# Side-chain swaps in a nanobody modelled against an Acidobacteriota hydrolase

Target, a hydrolase from Acidobacteriota (possibly a single domain): MASKDNNSRRTIAVDFDGVIADYDGYKGVGVLGAPRGDVRDALALLRAEGWKIVIHTTRGHEEVGEYLRSNLIPHDEINSNSDYRTQGPKPVADVYWDDRAVCYSGDARSDIDRIRAFRTWSGRE

Starting nanobody: QVQLQESGGGLVQAGGSLRLSCAVSGITFSSSIMYWYRQAPGKQRELVAIIDNRLNTEYADSAKGRFTISRDNTKNTVYLQMDNLKPEDTAVYYCNALRRFNHYWGQGTQVTVSS

Structure prediction before any mutation:
Amino acid sequence: MASKDNNSRRTIAVDFDGVIADYDGYKGVGVLGAPRGDVRDALALLRAEGWKIVIHTTRGHEEVGEYLRSNLIPHDEINSNSDYRTQGPKPVADVYWDDRAVCYSGDARSDIDRIRAFRTWSGRE
Amino acid sequence: QVQLQESGGGLVQAGGSLRLSCAVSGITFSSSIMYWYRQAPGKQRELVAIIDNRLNTEYADSAKGRFTISRDNTKNTVYLQMDNLKPEDTAVYYCNALRRFNHYWGQGTQVTVSS
Repeated sequence: MASKDNNSRRTIAVDFDGVIADYDGYKGVGVLGAPRGDVRDALALLRAEGWKIVIHTTRGHEEVGEYLRSNLIPHDEINSNSDYRTQGPKPVADVYWDDRAVCYSGDARSDIDRIRAFRTWSGRE
Repeated sequence: QVQLQESGGGLVQAGGSLRLSCAVSGITFSSSIMYWYRQAPGKQRELVAIIDNRLNTEYADSAKGRFTISRDNTKNTVYLQMDNLKPEDTAVYYCNALRRFNHYWGQGTQVTVSS
């Protein structure tokens, strides 16, 4: 585990498209979905409990940063966690909140079926 | 029962100041996240400011640099200091508390800014 700098707080890494913002497929740079009020509330509650909020996104930092500020979405960092020094690009977090995820169950044989059956926005029709 | 009571609204000339207050009872104020919203006639209600129990704040772009949200946990009260008011700030201002995914609303206080 990467060394921890300056705090003991828990961190959530939150995907942008499909969690913070409505999403039904990529429609180009600058095309962003409406903010989800229940996700904003959840992030506000977690931050009030002392969680660090890291936004984990493939979109550009300036575009997402402006969206988050304009919609009053609680956040601390985008695509990084300065509490740790790491060599890879994935920010360290205690929990990853993502609409496109399968948690490892301890049994890869069963998990592979969940992975194969997983439907993204493109397959939810 | 949960009660949120806004006060401090009124009529003020452009460039003036008002301080809104919202007294909260019936929930644990010190663990609540406090919001100010506003709604102008014919417009959608919009979020103006947020303050949590750790004093983190967020402001709408229209409020930055002019409005300040604060709280006093000893008085179970959240405030909105509004400076350099403009006619476009005219609205009913609502206090809102978020606790455990429940939103609790005040009745609102009218702010009217004359030119």

The target site is largely helical. It combines a nonpolar patch (Ala42, Ala44, Leu45, Ala48), charged neighbours (Asp38, Arg40, Asp41, Arg47) and a loop carrying Leu72 and Pro74. Numbering is sequential along each chain rather than by an antibody scheme. All structures and binding outcomes here come from computation, not experiment. Each variant is compared with the baseline, the best design so far.

## p.Tyr35Met + p.Phe101Met

Given p.Tyr35Met + p.Phe101Met, predicted binding rises. In CDR1, Tyr35's hydrogen bond to target Asp41 gives way to a marginal contact between Met35 and Arg40. In CDR3, Met101 retains phenylalanine's contacts with target Ala42 and Leu45 and also reaches Asp38 and Asp41. A flexible chain may follow this helix better than a ring, although neither swap is tested alone. Both enter the baseline.

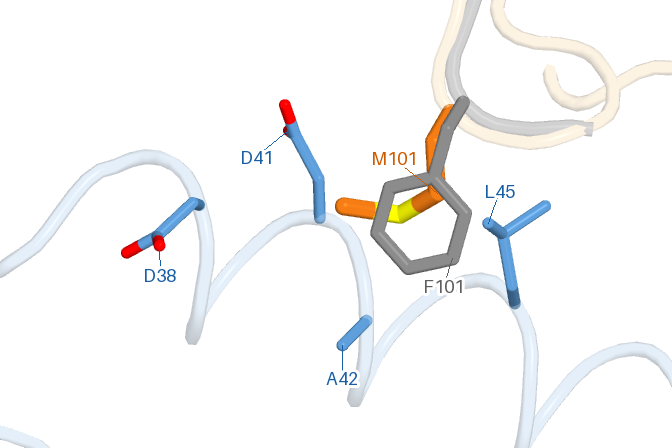
p.Phe101Met with target Asp38, Asp41, Ala42 and Leu45, showing the old side chain in gray, the new in orange and target residues in blue. In every panel, a dashed line is a polar contact in that particular model; a bond that most other predictions lack is treated as absent in the text.

## p.Arg54Tyr + p.Leu98Ile

The pair p.Arg54Tyr + p.Leu98Ile sharply lowers predicted affinity. In the baseline, CDR2 Arg54 lies against target Ala48 and Gly50, and CDR3 Leu98 against Asp41 and Leu45. The variant cannot be placed reliably, and the effects of the two swaps cannot be separated here.

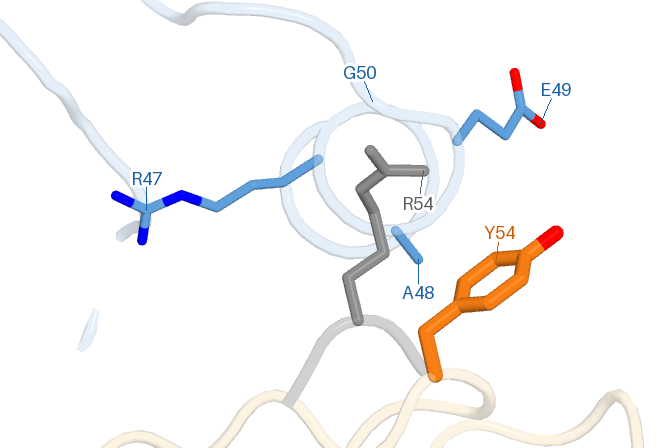
p.Arg54Tyr with target Arg47, Ala48, Glu49 and Gly50.

## p.Leu98Ile

Bearing p.Leu98Ile alone, the binder is expected to bind far less strongly. Ile98 still meets target Asp41 and Leu45, but binder Met101 loses Asp38 and His103 no longer rests against Asp41. New framework contacts, from Leu47 to target Arg40 and Asp61 to Ser70, do not compensate. Branching nearer the backbone may unsettle CDR3, and this swap could account for much of the preceding loss.

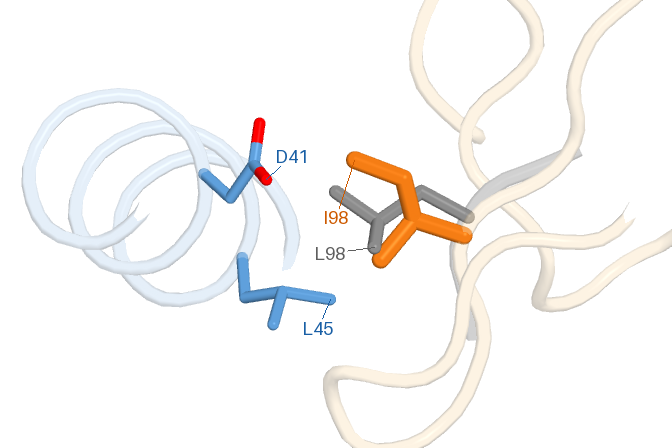
p.Leu98Ile with target Asp41 and Leu45.

## p.Asp52Ser

Compared with the baseline, p.Asp52Ser produces much looser predicted binding. CDR2 Asp52 sits against target Ala48, whereas the shorter serine makes no consistent contact. So small a lost contact hardly explains the effect, and the carboxylate may also help organise the loop.

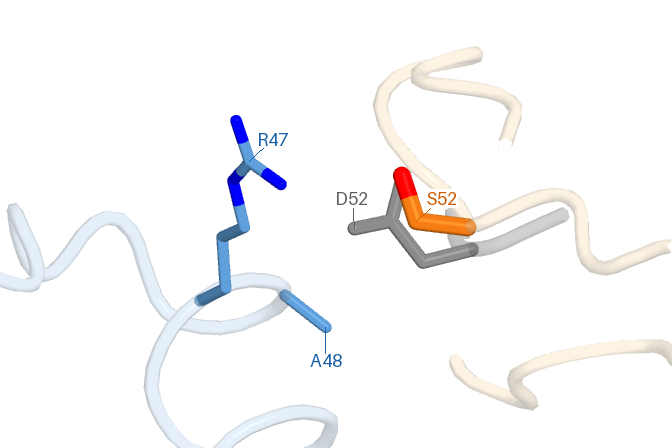
p.Asp52Ser with target Arg47 and Ala48.

## p.His103Met

The p.His103Met variant is predicted to associate far less readily and has no dependable bound structure. CDR3 His103 both leans on target Asp41 and hydrogen-bonds to it. Methionine cannot donate that bond, which suggests that the carboxylate needs a polar partner here.

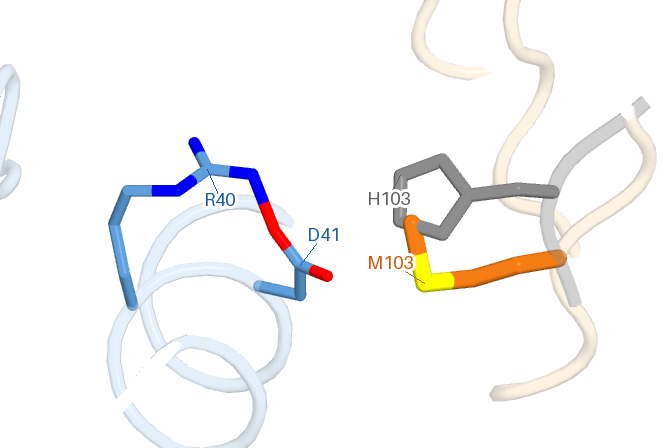
p.His103Met with target Arg40 and Asp41.

## p.Ile33Val

With p.Ile33Val, modelled binding improves. This CDR1 residue keeps target Ala44 and Leu45 but gives up Ala48. Binder Leu47 gains contact with target Arg40, while binder Lys64 approaches the similarly charged Arg69. Trimming one carbon may let the nanobody settle better against the helix, though the contacts give no clear explanation. Val33 is carried forward.

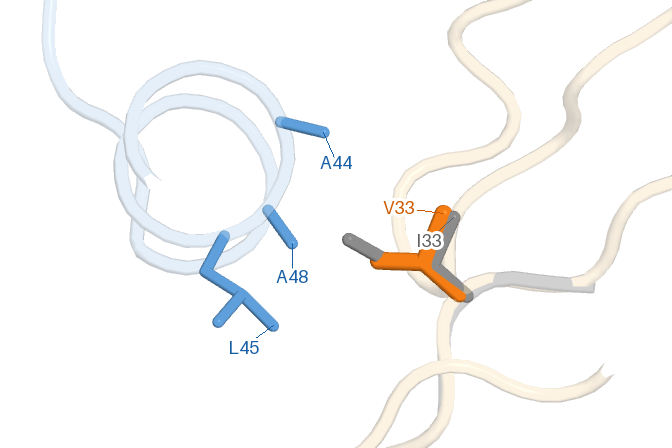
p.Ile33Val with target Ala44, Leu45 and Ala48.

## p.Leu98Arg

The swap p.Leu98Arg greatly reduces computed affinity and leaves the binding geometry uncertain. Arginine could in principle pair with target Asp41, but it replaces leucine's nonpolar contact with Leu45 by a long, charged chain that probably fits poorly.

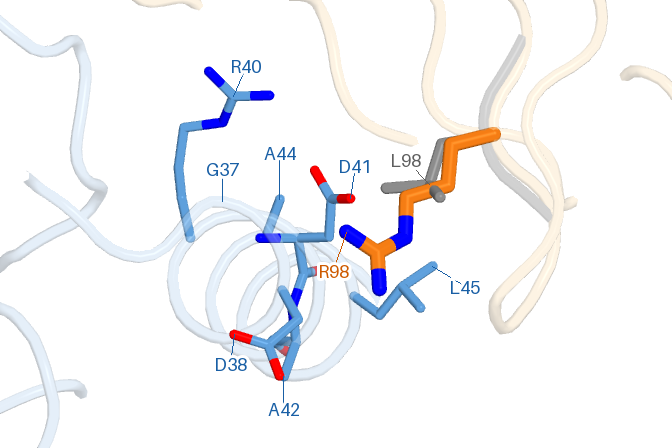
p.Leu98Arg laid onto the earlier design's pose, with target residues including Asp38, Asp41 and Leu45.

## p.Asp52Leu + p.Asn53Ser

Carrying p.Asp52Leu + p.Asn53Ser, the nanobody is predicted to bind less strongly. Leu52 extends the contact with target Ala48 to Ala44 and Arg47, while Ser53 loses asparagine's faint touch on Ala48. Elsewhere, binder Arg54 no longer lies against Ala48 and Gly50, and Leu47 leaves Arg40. Added contact at one position seems to cost its neighbours, although neither swap can be singled out.

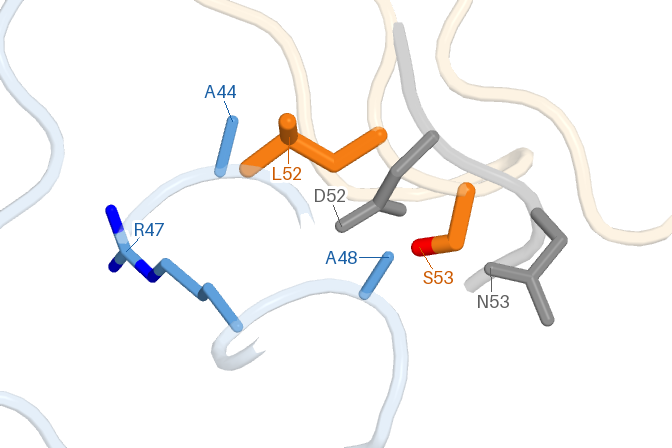
p.Asp52Leu + p.Asn53Ser with target Ala44, Arg47 and Ala48.

## p.Leu98Phe

Relative to the baseline, p.Leu98Phe gives much weaker modelled binding. Phe98 keeps target Asp41 but loses Leu45. Binder Met101 also withdraws from Asp38 and Asp41, and His103 stops resting on Asp41. The ring probably displaces CDR3, so nonpolar character alone appears insufficient.

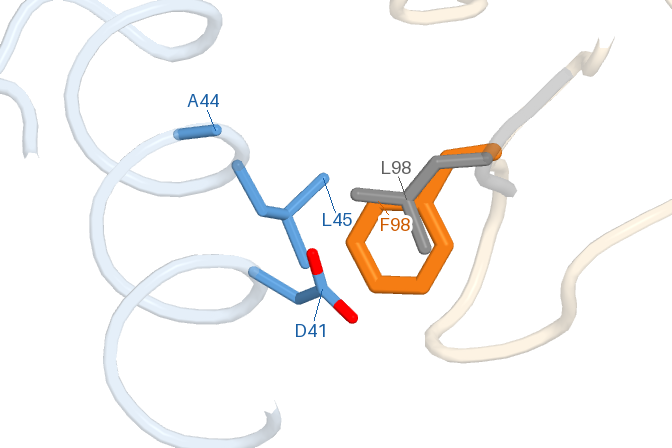
p.Leu98Phe with target Asp41, Ala44 and Leu45.

## p.Leu98Tyr

The p.Leu98Tyr variant is expected to associate much less readily, and no reliable complex emerges. As with phenylalanine, the ring is probably a poor match for the space leucine fills beside target Asp41 and Leu45.

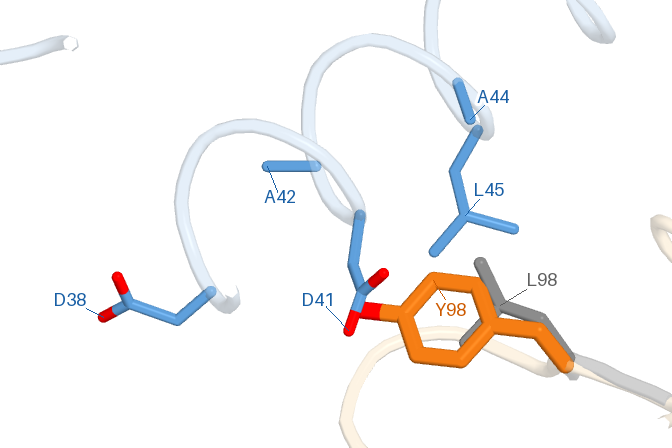
p.Leu98Tyr laid onto the earlier design's pose, with target residues including Asp41, Ala44 and Leu45.

## p.Glu58Phe + p.Leu98Glu

Given p.Glu58Phe + p.Leu98Glu, predicted binding drops steeply and the binder's placement is unresolved. Phenylalanine removes the salt bridge to target Arg47 made by CDR2 Glu58, which also contacts Leu72. Glu98 would put a negative charge beside target Asp41. Since position 98 is so sensitive, the result says little about Phe58.

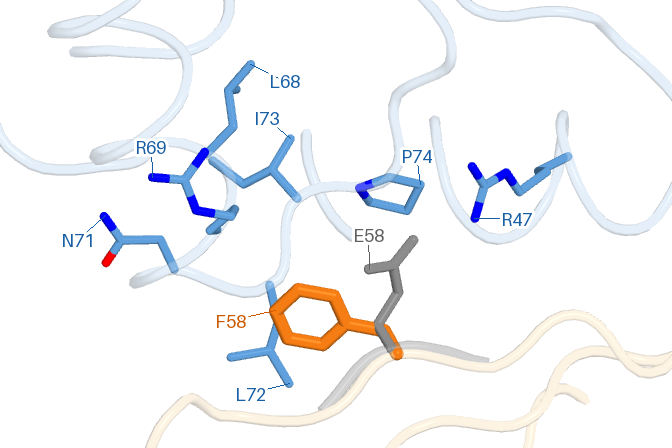
p.Glu58Phe laid onto the earlier design's pose, with target residues including Arg47, Leu72 and Pro74.

## p.Thr57Ser

The swap p.Thr57Ser leaves predicted affinity about unchanged. Neither side chain at this CDR2 position consistently reaches the target, and binder Ile50 loses its contact with target Leu72 at no evident cost. The baseline keeps Thr57.

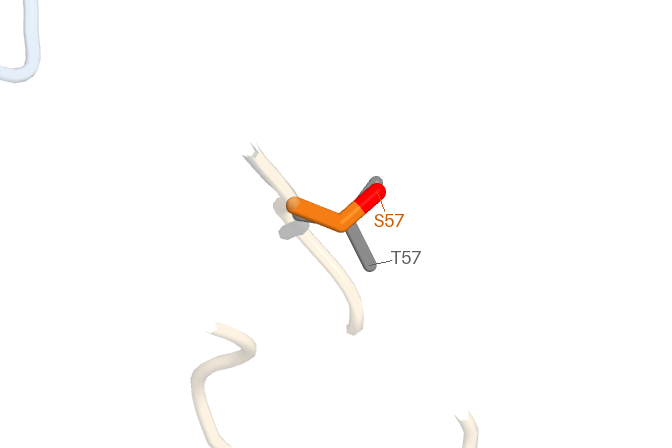
p.Thr57Ser, with no target residue close enough to be drawn.

## p.Glu58Tyr

Bearing p.Glu58Tyr, the binder is predicted to bind more strongly. Tyrosine replaces the salt bridge to target Arg47 with a hydrogen bond, keeps Leu72 and adds Pro74. Its ring plausibly covers the nonpolar loop while preserving a polar link. Binder Asp61 gains a hydrogen bond to target Ser70, and His103 loses its packing against Asp41 but keeps its hydrogen bond. Tyr58 joins the baseline.

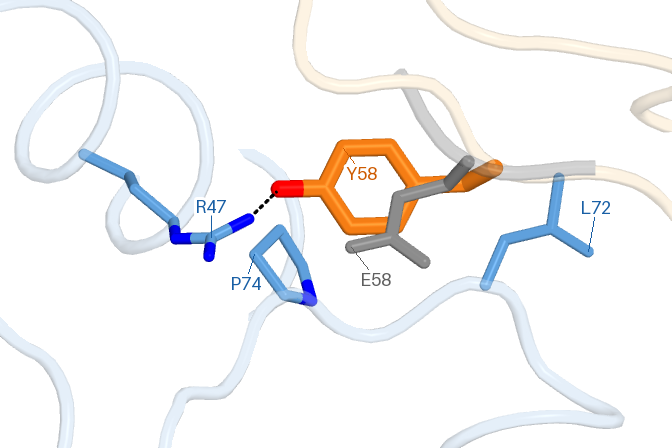
p.Glu58Tyr with target Arg47, Leu72 and Pro74.

## p.Tyr58Arg + p.Leu98Gln

Against this baseline, p.Tyr58Arg + p.Leu98Gln produces far looser computed binding, without a trustworthy bound structure. Arg58 would trade the ring on target Leu72 and Pro74 for a positive charge near Arg47, and Gln98 would bring a polar amide to Leu45. Either could be responsible.

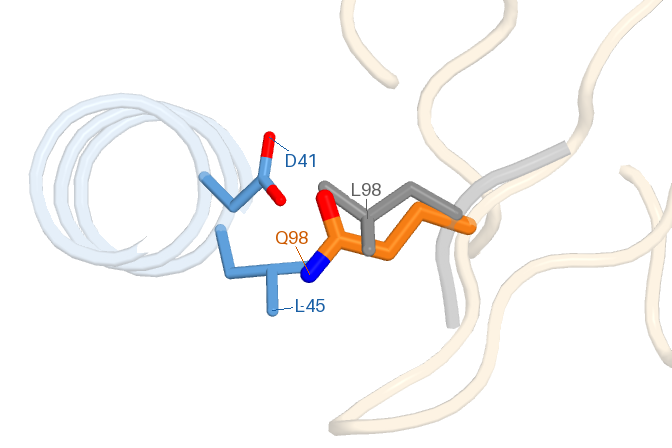
p.Leu98Gln laid onto the earlier design's pose, with target Asp41 and Leu45.

## p.Arg54Ser

The p.Arg54Ser variant is predicted to associate less readily. Arg54 hydrogen-bonds to the backbone of target Ala48 and Glu49 and lies along Ala48 and Gly50. Serine only grazes Ala48, apparently too short to reach the backbone at the end of this helix.

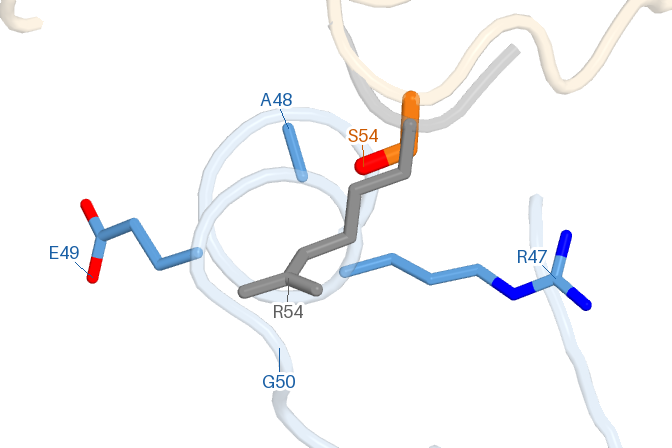
p.Arg54Ser with target Arg47, Ala48, Glu49 and Gly50.

## p.Asn56Ile

With p.Asn56Ile, modelled binding falls. CDR2 Asn56 sits against target Arg47, which isoleucine scarcely reaches, and binder Arg54 loses Gly50. A branched, nonpolar side chain may suit this charged edge less well than an amide.

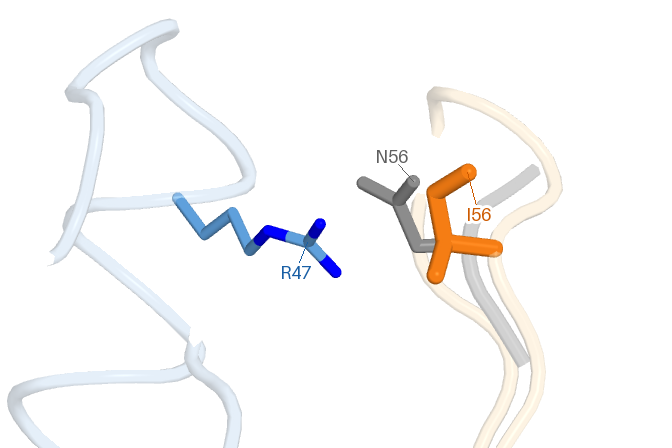
p.Asn56Ile with target Arg47.

## Overall best design

The best design carries p.Ile33Val + p.Tyr35Met + p.Glu58Tyr + p.Phe101Met. Its interface is modelled with confidence, and its predicted binding is far better than that of the starting nanobody.

Final sequence: QVQLQESGGGLVQAGGSLRLSCAVSGITFSSSVMMWYRQAPGKQRELVAIIDNRLNTYYADSAKGRFTISRDNTKNTVYLQMDNLKPEDTAVYYCNALRRMNHYWGQGTQVTVSS

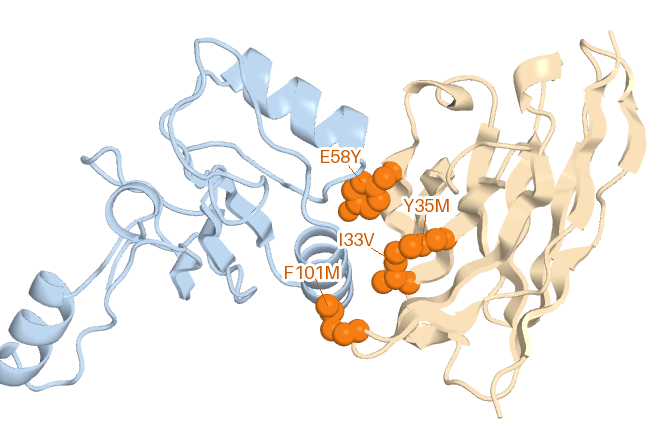
The whole final complex, with the target in pale blue, the binder in pale orange and side chains that differ from the start as orange spheres.

## What the target wants from a binder

Around target Asp41 and Leu45, the predictions favor a closely fitted CDR3, with leucine at binder position 98 and a hydrogen-bonding histidine at 103. Isoleucine, arginine, phenylalanine and tyrosine at 98 each carry a large predicted penalty, as do pairs containing glutamate or glutamine there. Compact, nonpolar Val33 suits target Ala44 and Leu45, while Met35 and Met101 are supported only as a pair.

In CDR2, the predictions favor Asp52 against target Ala48, a long hydrogen-bond donor such as Arg54 at the helix end, and polar Asn56 beside Arg47. Position 58 does best with tyrosine, which bonds to Arg47 while covering Leu72 and Pro74. Framework Tyr37, Leu47 and Asp61 complete the modelled interface at target Arg40, Leu72 and Ser70, though none is varied here.

The predictions argue against replacing Leu98, removing the donor at 103, shortening 52 or 54 to serine, or placing isoleucine at 56. They also show that extra contact is no guarantee of improvement when neighbouring residues lose their own.